# Nanobody substitutions against an archaeal RNA polymerase M/15kDa subunit domain protein

The target is a DNA-directed RNA polymerase M/15kDa subunit domain-containing protein from a Candidatus Bathyarchaeota archaeon. The site lies on its C-terminal helices, where leucines and isoleucines are bordered by charged and polar side chains.

Target sequence: MAELLKEGATMLSYICPECKVPLFKLKNGTIICPSCKRRVLLQNETDIKIESAKKNIENKFEAKTFIENIKGKIYNKINMILEEIDNTTDPDKIDSLLSMIERLIHILKELQ

Starting nanobody (VHH, 112 residues): EVQLVESGGGLVQAGGSLRLSCVASGITELSDIMAWYRQPPGNERDWVATIVFDVTKYADSVKGRFTVSRDNAKNTLYLQMNSLEPEDTATYYCWDHGRRIWGQGTLVTVSS

Folding the sequences together gives this model.
Amino acid sequence: MAELLKEGATMLSYICPECKVPLFKLKNGTIICPSCKRRVLLQNETDIKIESAKKNIENKFEAKTFIENIKGKIYNKINMILEEIDNTTDPDKIDSLLSMIERLIHILKELQ
Amino acid sequence: EVQLVESGGGLVQAGGSLRLSCVASGITELSDIMAWYRQPPGNERDWVATIVFDVTKYADSVKGRFTVSRDNAKNTLYLQMNSLEPEDTATYYCWDHGRRIWGQGTLVTVSS
Repeated sequence: MAELLKEGATMLSYICPECKVPLFKLKNGTIICPSCKRRVLLQNETDIKIESAKKNIENKFEAKTFIENIKGKIYNKINMILEEIDNTTDPDKIDSLLSMIERLIHILKELQ
Repeated sequence: EVQLVESGGGLVQAGGSLRLSCVASGITELSDIMAWYRQPPGNERDWVATIVFDVTKYADSVKGRFTVSRDNAKNTLYLQMNSLEPEDTATYYCWDHGRRIWGQGTLVTVSS
């Protein structure tokens, strides 16, 4: 809040509907909530819409897609290690490869 | 206390078959990675087979003759051994990779 005032932002009489704090208007005309950092759009004197609610939904979707991509890479790595087991007769190497698979399985379970 | 108990070993003629069982107690389910090892008399312990979920891998010396499987409802790991050869004579051990515990072993003797 104090940082926005130092940068020349103006405190408005409008309140963020979610955080219940005053909104600030930046020098470029953008209106933000200093608590949630979301951009706010004023449609009229009584209607306030928070644009960053849509942005939060998009970020949530992007995070889910990122997790699914990581899962895919982990599955591929497990399959590569399983193929390497076919290429060795050394019991110590097999134990090491199985330990790598075990760690990757644990990561997959954490990602559910 | 978690324990693995192998059974099904014994004396068998070359060309015969045996089915080994490894029953786990003190747990509700087997680890995702389970394996069979064997120790021939006077030799070091050798890897025989591994099961990772439903994916199976075998040492070249047993491929096509041995089959590893599991029954999670019974907390039991199996090793079906067919076309047995005198070189298969060993103490067979169940290995729980996730818990890093060995069974006590079951002796298989294949006579010519």

Numbering is sequential along each chain, rather than following an antibody scheme. All structures here are computed, so read every effect on binding as a prediction, not a measurement.

The starting binder uses all three CDRs, plus framework W47 against target I85 and I94. Each variant is compared with the parent sequence, meaning the best design so far, and its substitutions are kept only if it improves on that parent.

## G98K

Binder G98, in CDR3, only grazes target E102. With lysine here, computed binding goes up, and G98K enters the parent sequence.

The lysine packs against E102, while binder H97 loses its contact with that residue. A long, positive side chain beside a glutamate plausibly outweighs both that loss and the nearby like charge of target K109.

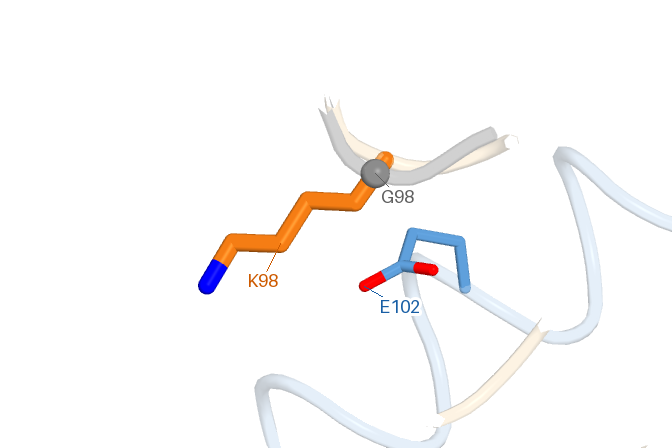
G98K beside target E102, with the old residue in gray, the new one in orange and the target in blue. Here and below, any dashes link polar atoms that lie close in one sampled model; a bond that most other predictions lack is treated as absent in the text.

## D32A/H97Y

Binder D32, in CDR1, packs against target I105 and forms a salt bridge with K109. Binder H97, in CDR3, touches target D95, L98 and S99, hydrogen bonding to the side chain and backbone of S99.

The pair is predicted to be severely damaging, leaving no reliable binding pose. Alanine cannot form the salt bridge, and tyrosine may be too long to reproduce histidine's hydrogen bonds.

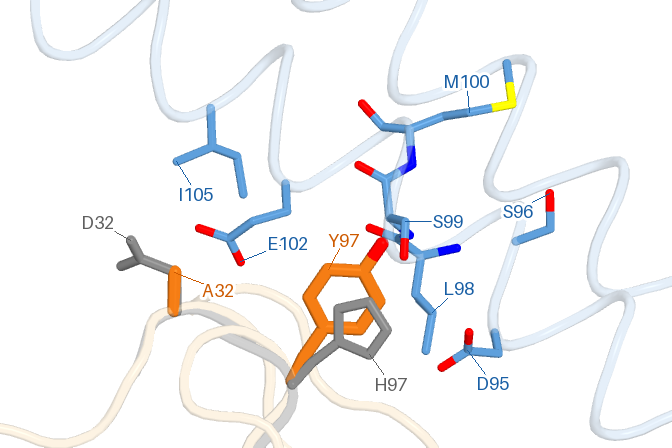
D32A/H97Y overlaid on the parent's pose, near target D95, L98, S99, E102 and I105.

## V52L/F53L

In CDR2, binder V52 rests on target L82, and binder F53 on target I105. Two leucines give a large predicted loss, and the complex cannot be modeled with confidence. Both positions stay hydrophobic, so shape may be responsible, though there are no new contacts to check.

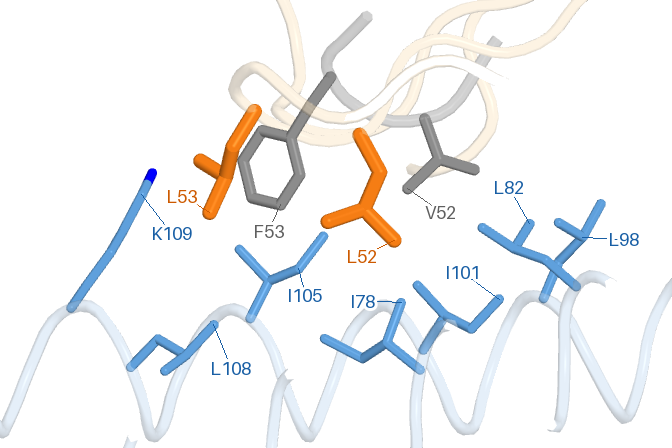
V52L/F53L among target L82, L98, I101 and I105.

## D32L/I33M

Binder D32 pairs with target K109, while its CDR1 neighbor I33 lies across target L98, I101, E102 and I105. This variant is computed to be highly unfavorable, with no dependable pose. Leucine removes the charge and methionine replaces a compact, branched side chain with a flexible one. Either could unsettle the loop.

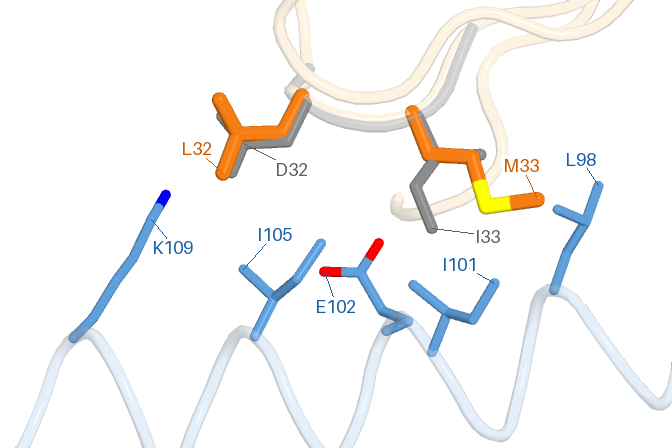
D32L/I33M superimposed on the parent's pose, with target L98, I101, E102, I105 and K109.

## L30S/T50V/V55T

Binder L30, in CDR1, has no consistent target contact. In CDR2, T50 touches target L98 and V55 touches target L82. Together the substitutions are predicted to be advantageous, and all three are carried forward.

Binder S30 stays clear of the target, V50 and T55 keep the same partners, and binder K63 gains a salt bridge with target D86. Swapping threonine's hydroxyl for a methyl should suit a leucine neighbor, but the credit cannot be divided among the three.

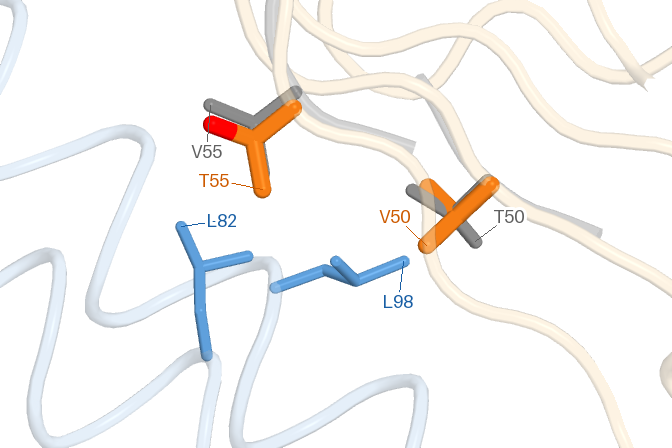
T50V and V55T with target L98 and L82.

## F53V/H97S

Binder F53 covers target I105, and binder H97 supplies the hydrogen bonds to target S99. Computed binding goes down sharply when both are shortened.

Binder V53 hardly reaches I105, and S97 only brushes target L98 and E102. Binder W95 picks up target L98, but the K57 contact with target I85 and the K63 salt bridge disappear. The smaller side chains probably cannot span the gap to the helix.

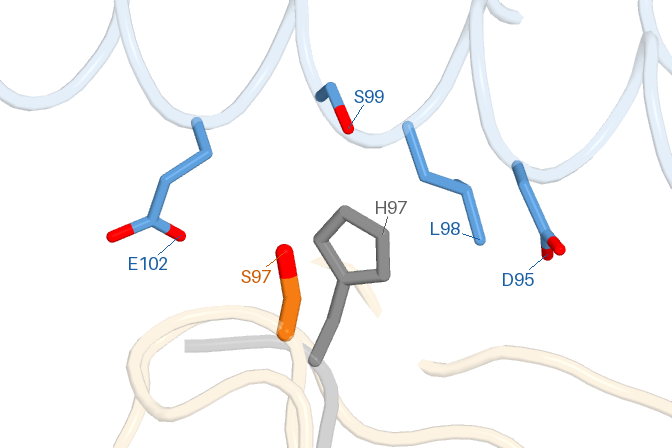
H97S facing target D95, L98, S99 and E102.

## D32Y/H97Y

Tyrosines replace binder D32, the partner of target K109, and binder H97, the partner of target S99. The result is a large predicted loss without a credible pose. A large residue at 32 does not rescue H97Y any more than alanine does, though both variants also lack the salt bridge.

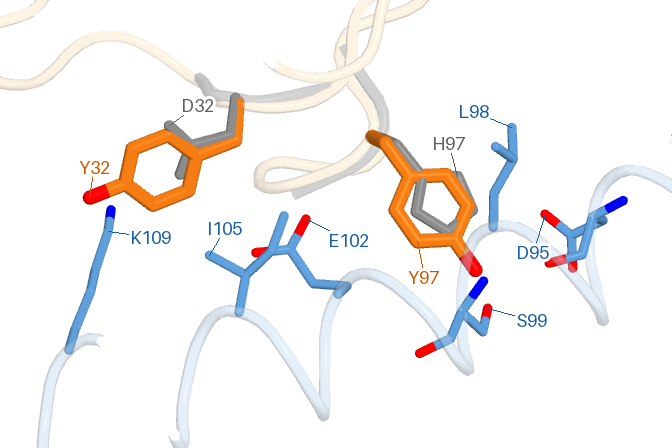
D32Y/H97Y placed on the parent's pose, near target D95, S99, I105 and K109.

## D32P/I33V/K57Y

Binder D32 and I33 hold CDR1 against the helix carrying target I105. Binder K57, in CDR2, packs along target L82, I85 and D86, with salt bridges to E83 and D86 in this parent.

The combination is predicted to be very damaging, and no clear pose emerges. Charge pairing is removed at both ends of the site, and proline may also distort CDR1.

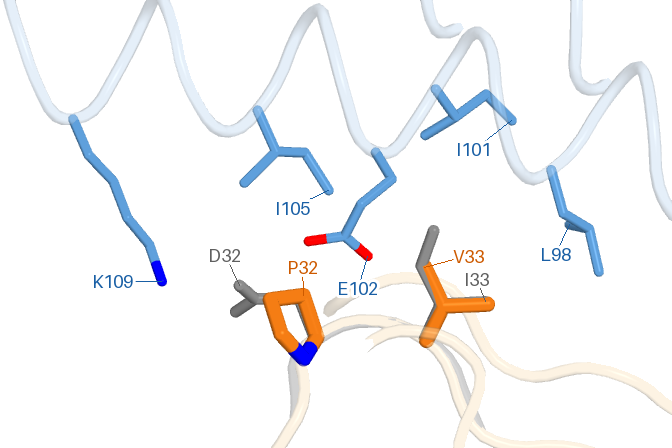
D32P/I33V overlaid on the parent's pose, beside target L98, I101, I105 and K109.

## V52I/F53L

Binder V52 contacts target L82, and binder F53 contacts target I105. This pair is computed to be favorable and joins the parent sequence.

Binder I52 now packs against target L98 and I101, while L53 keeps I105. Binder K98 gains a backbone hydrogen bond with target E102, although I33 loses target I105 and K57 loses its bridge to target E83.

Isoleucine may keep valine's branching near the backbone while reaching further into the hydrophobic patch. The contrast with V52L/F53L points to position 52, but the parent has also changed in between.

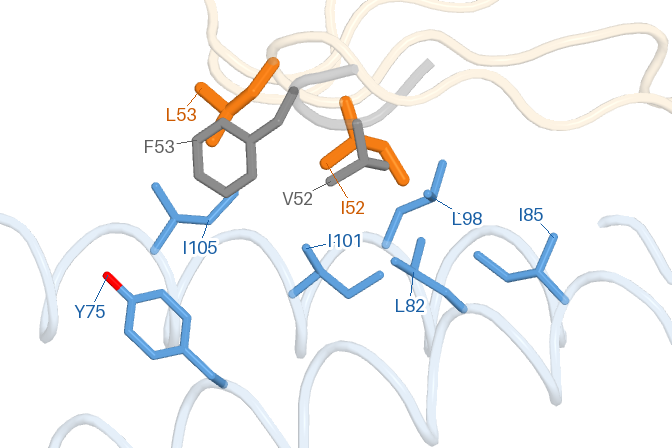
V52I/F53L among target L82, I85, L98, I101 and I105.

## D32I/K57H/K98R

Binder D32 and K57 form salt bridges with target K109 and D86, respectively, and binder K98 has its backbone hydrogen bond with target E102. Replacing all three is computed to be strongly unfavorable.

Binder I32 still touches target I105, H57 hydrogen bonds to target D86 and the L82 backbone, and R98 makes only glancing contact with E102. CDR2 packing thins at 52, 53 and 55, and binder D60 comes close to the like-charged D86. The new hydrogen bonds apparently cannot compensate for the lost charge pairs and packing.

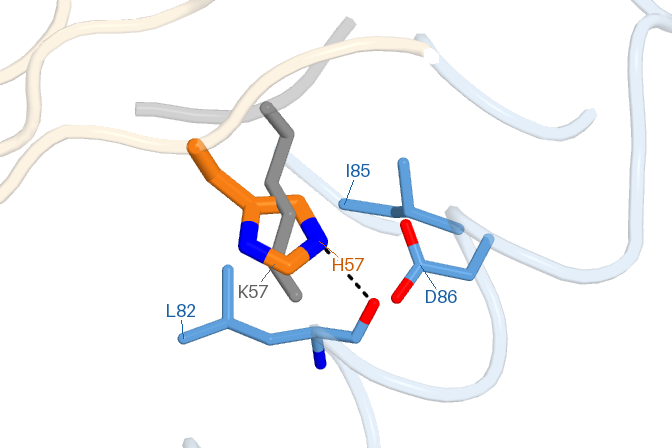
K57H next to target L82, I85 and D86.

## D32Y/H97Y on the updated parent

The tyrosine pair returns on a parent carrying V52I/F53L. Here binder D32 still bridges to target K109, and H97 touches target E102 as well as D95, L98 and S99.

Computed binding again falls steeply, with no trustworthy pose. The revised CDR2 does not appear to make up for these replacements.

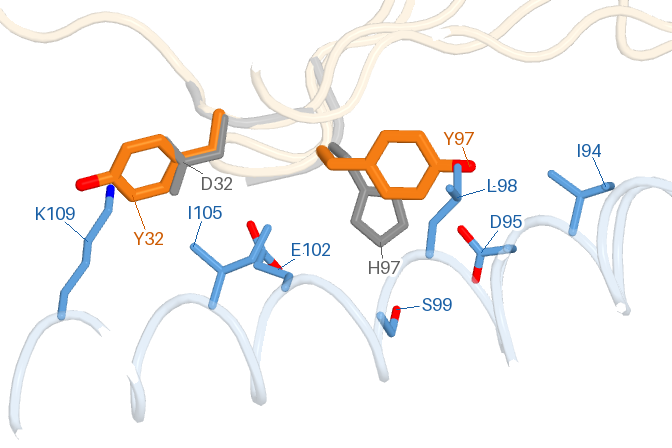
D32Y/H97Y laid over the parent's pose, with target D95, S99, E102, I105 and K109.

## V50T/I52V/K98G

These substitutions restore three starting residues. In the parent, binder V50 touches target L98, I52 touches L98 and I101, and K98 hydrogen bonds with E102. Reverting them gives a predicted loss, though a milder one than the other losses so far.

Binder T50 keeps L98, V52 returns to target L82, and G98 scarcely meets E102. Binder K57 regains target E83 but leaves I85. This supports the three parent residues as a group.

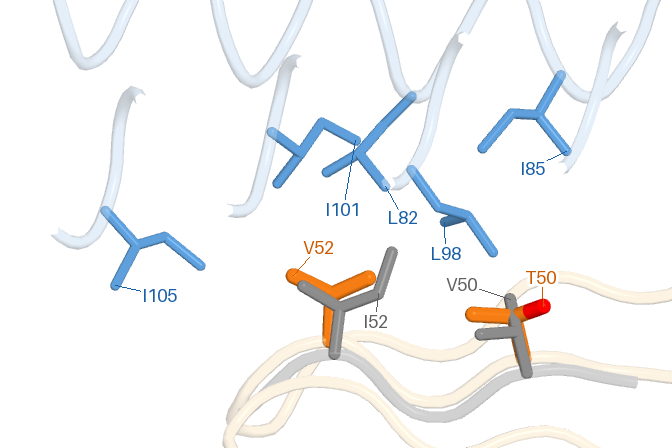
V50T/I52V near target L82, L98 and I101.

## D32S/W95F

Binder D32 contacts target I105 and K109, whereas binder W95, in CDR3, only skims target D95. The variant is predicted to be heavily damaging.

Binder S32 keeps I105 but has no salt bridge, and F95 remains marginal. Binder H97 trades packing on target D95 for a hydrogen bond and loses its bond to the S99 backbone, while K98 loses its bond with target E102. The missing charge is a likely cause, but W95F may also disturb CDR3.

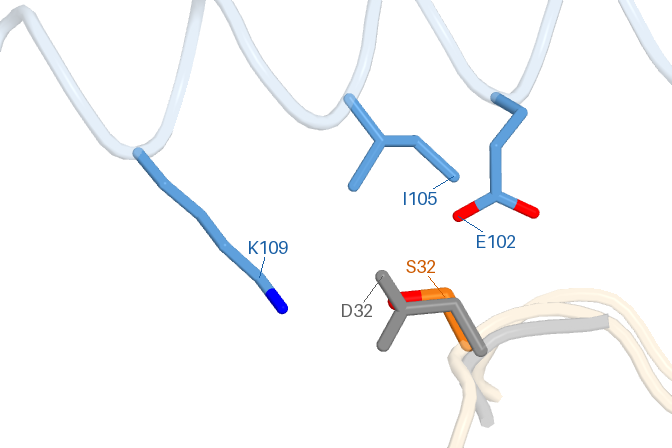
D32S beside target E102, I105 and K109.

## D32Y/L53S/K57Y

Binder D32 and K57 pair with target K109 and D86, and binder L53 sits on target I105. A large predicted loss follows, and the binder has no well-defined placement. Neither tyrosine can form a salt bridge, and serine offers an isoleucine little hydrophobic surface.

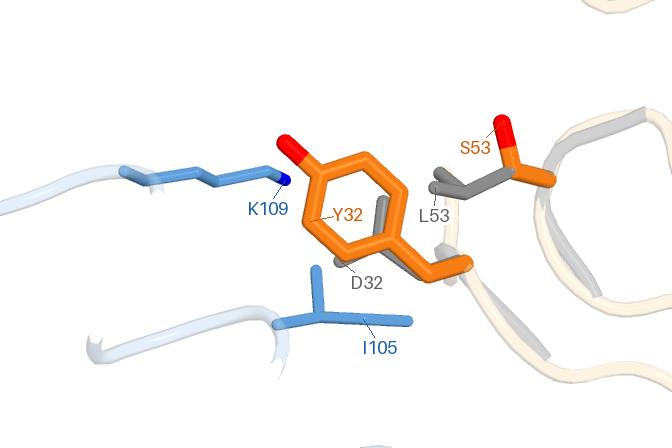
D32Y/L53S superimposed on the parent's pose, near target I105 and K109.

## V50R/I52A

Binder V50 and I52 both pack against target L98, with I52 also reaching I101. Computed binding drops a long way, and no convincing pose is found. Arginine probably forces bulk and charge into the hydrophobic center, while alanine would leave a gap beside it.

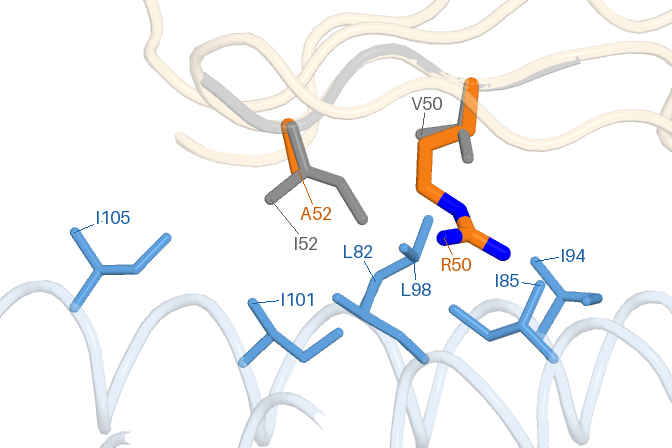
V50R/I52A placed on the parent's pose, among target L82, I85, L98 and I101.

## T55N/K57L

Binder T55 touches target L82, and binder K57 runs along L82 and I85 to pair with D86. These substitutions are computed to be very unfavorable.

Binder N55 makes no lasting contact, and L57 retains only L82. Lysine likely suits this spot because its hydrocarbon stem packs while its tip meets the aspartate, and leucine can do only the first job.

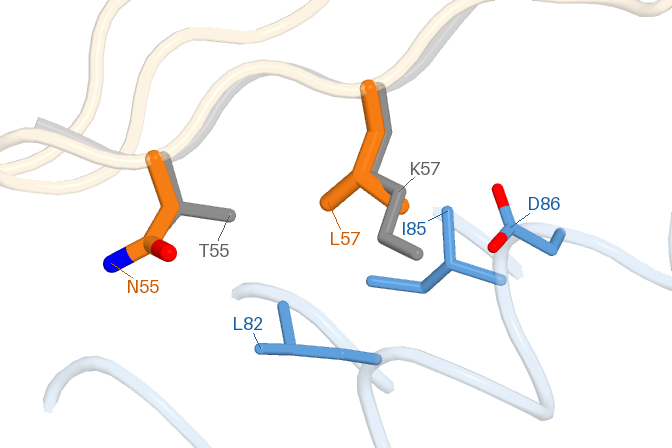
T55N/K57L facing target L82, I85 and D86.

## I52L/L53Y

Binder I52 lies against target L98 and I101, and binder L53 against target I105. The outcome is a large predicted loss.

Binder L52 keeps only I101, and Y53 still meets I105. Framework Y37 and W47 gain target P91 and T89, but binder I33 loses target I101, T55 loses L82, and K98 loses its bond with E102. This suggests that the whole binder shifts. Both variants with leucine at 52 fare poorly, although both also change 53.

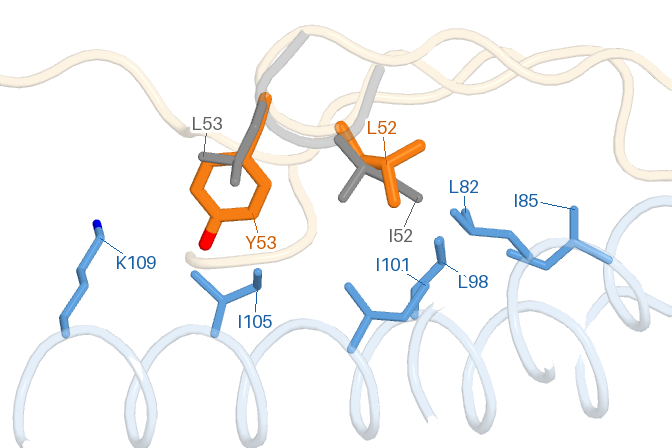
I52L/L53Y with target L98, I101 and I105.

## What the target wants from a binder

The best design carries L30S/T50V/V52I/F53L/V55T/G98K. It is predicted to bind far better than the start, with moderate confidence in the modeled interface.

Final sequence: EVQLVESGGGLVQAGGSLRLSCVASGITESSDIMAWYRQPPGNERDWVAVIILDTTKYADSVKGRFTVSRDNAKNTLYLQMNSLEPEDTATYYCWDHKRRIWGQGTLVTVSS

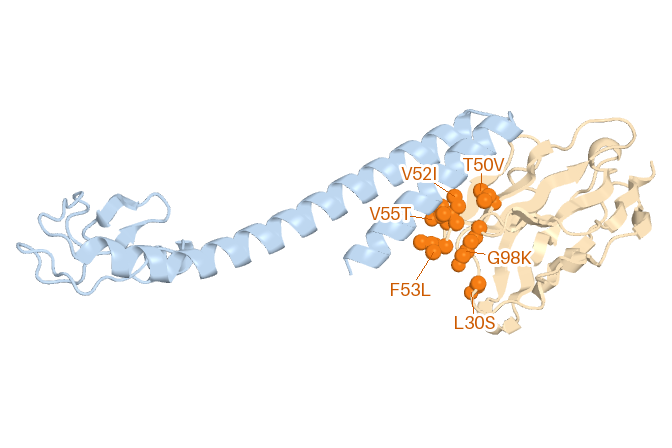
The final complex, with the target pale blue, the binder pale orange and the substituted side chains as orange spheres.

The predictions favor close-fitting hydrophobic side chains in the center. Binder I33, V50 and I52 gather around target L98, with I33 and I52 also covering I101. Binder L53 meets target I105, W47 meets I85 and I94, and the small T55 rests on L82.

Around that center, they favor complementary charges and hydrogen bonds: binder D32 with target K109, K57 with D86, R100 with D95, H97 with S99, and K98 with E102. Only G98K is tested alone, so the other preferences are inferred from combinations and modeled contacts.

The predictions argue against replacing binder D32, K57 or H97, since every variant that does so suffers a large loss. They also discourage charge at 50, very small side chains at 52 or 53, and treating leucine as interchangeable with isoleucine at 52.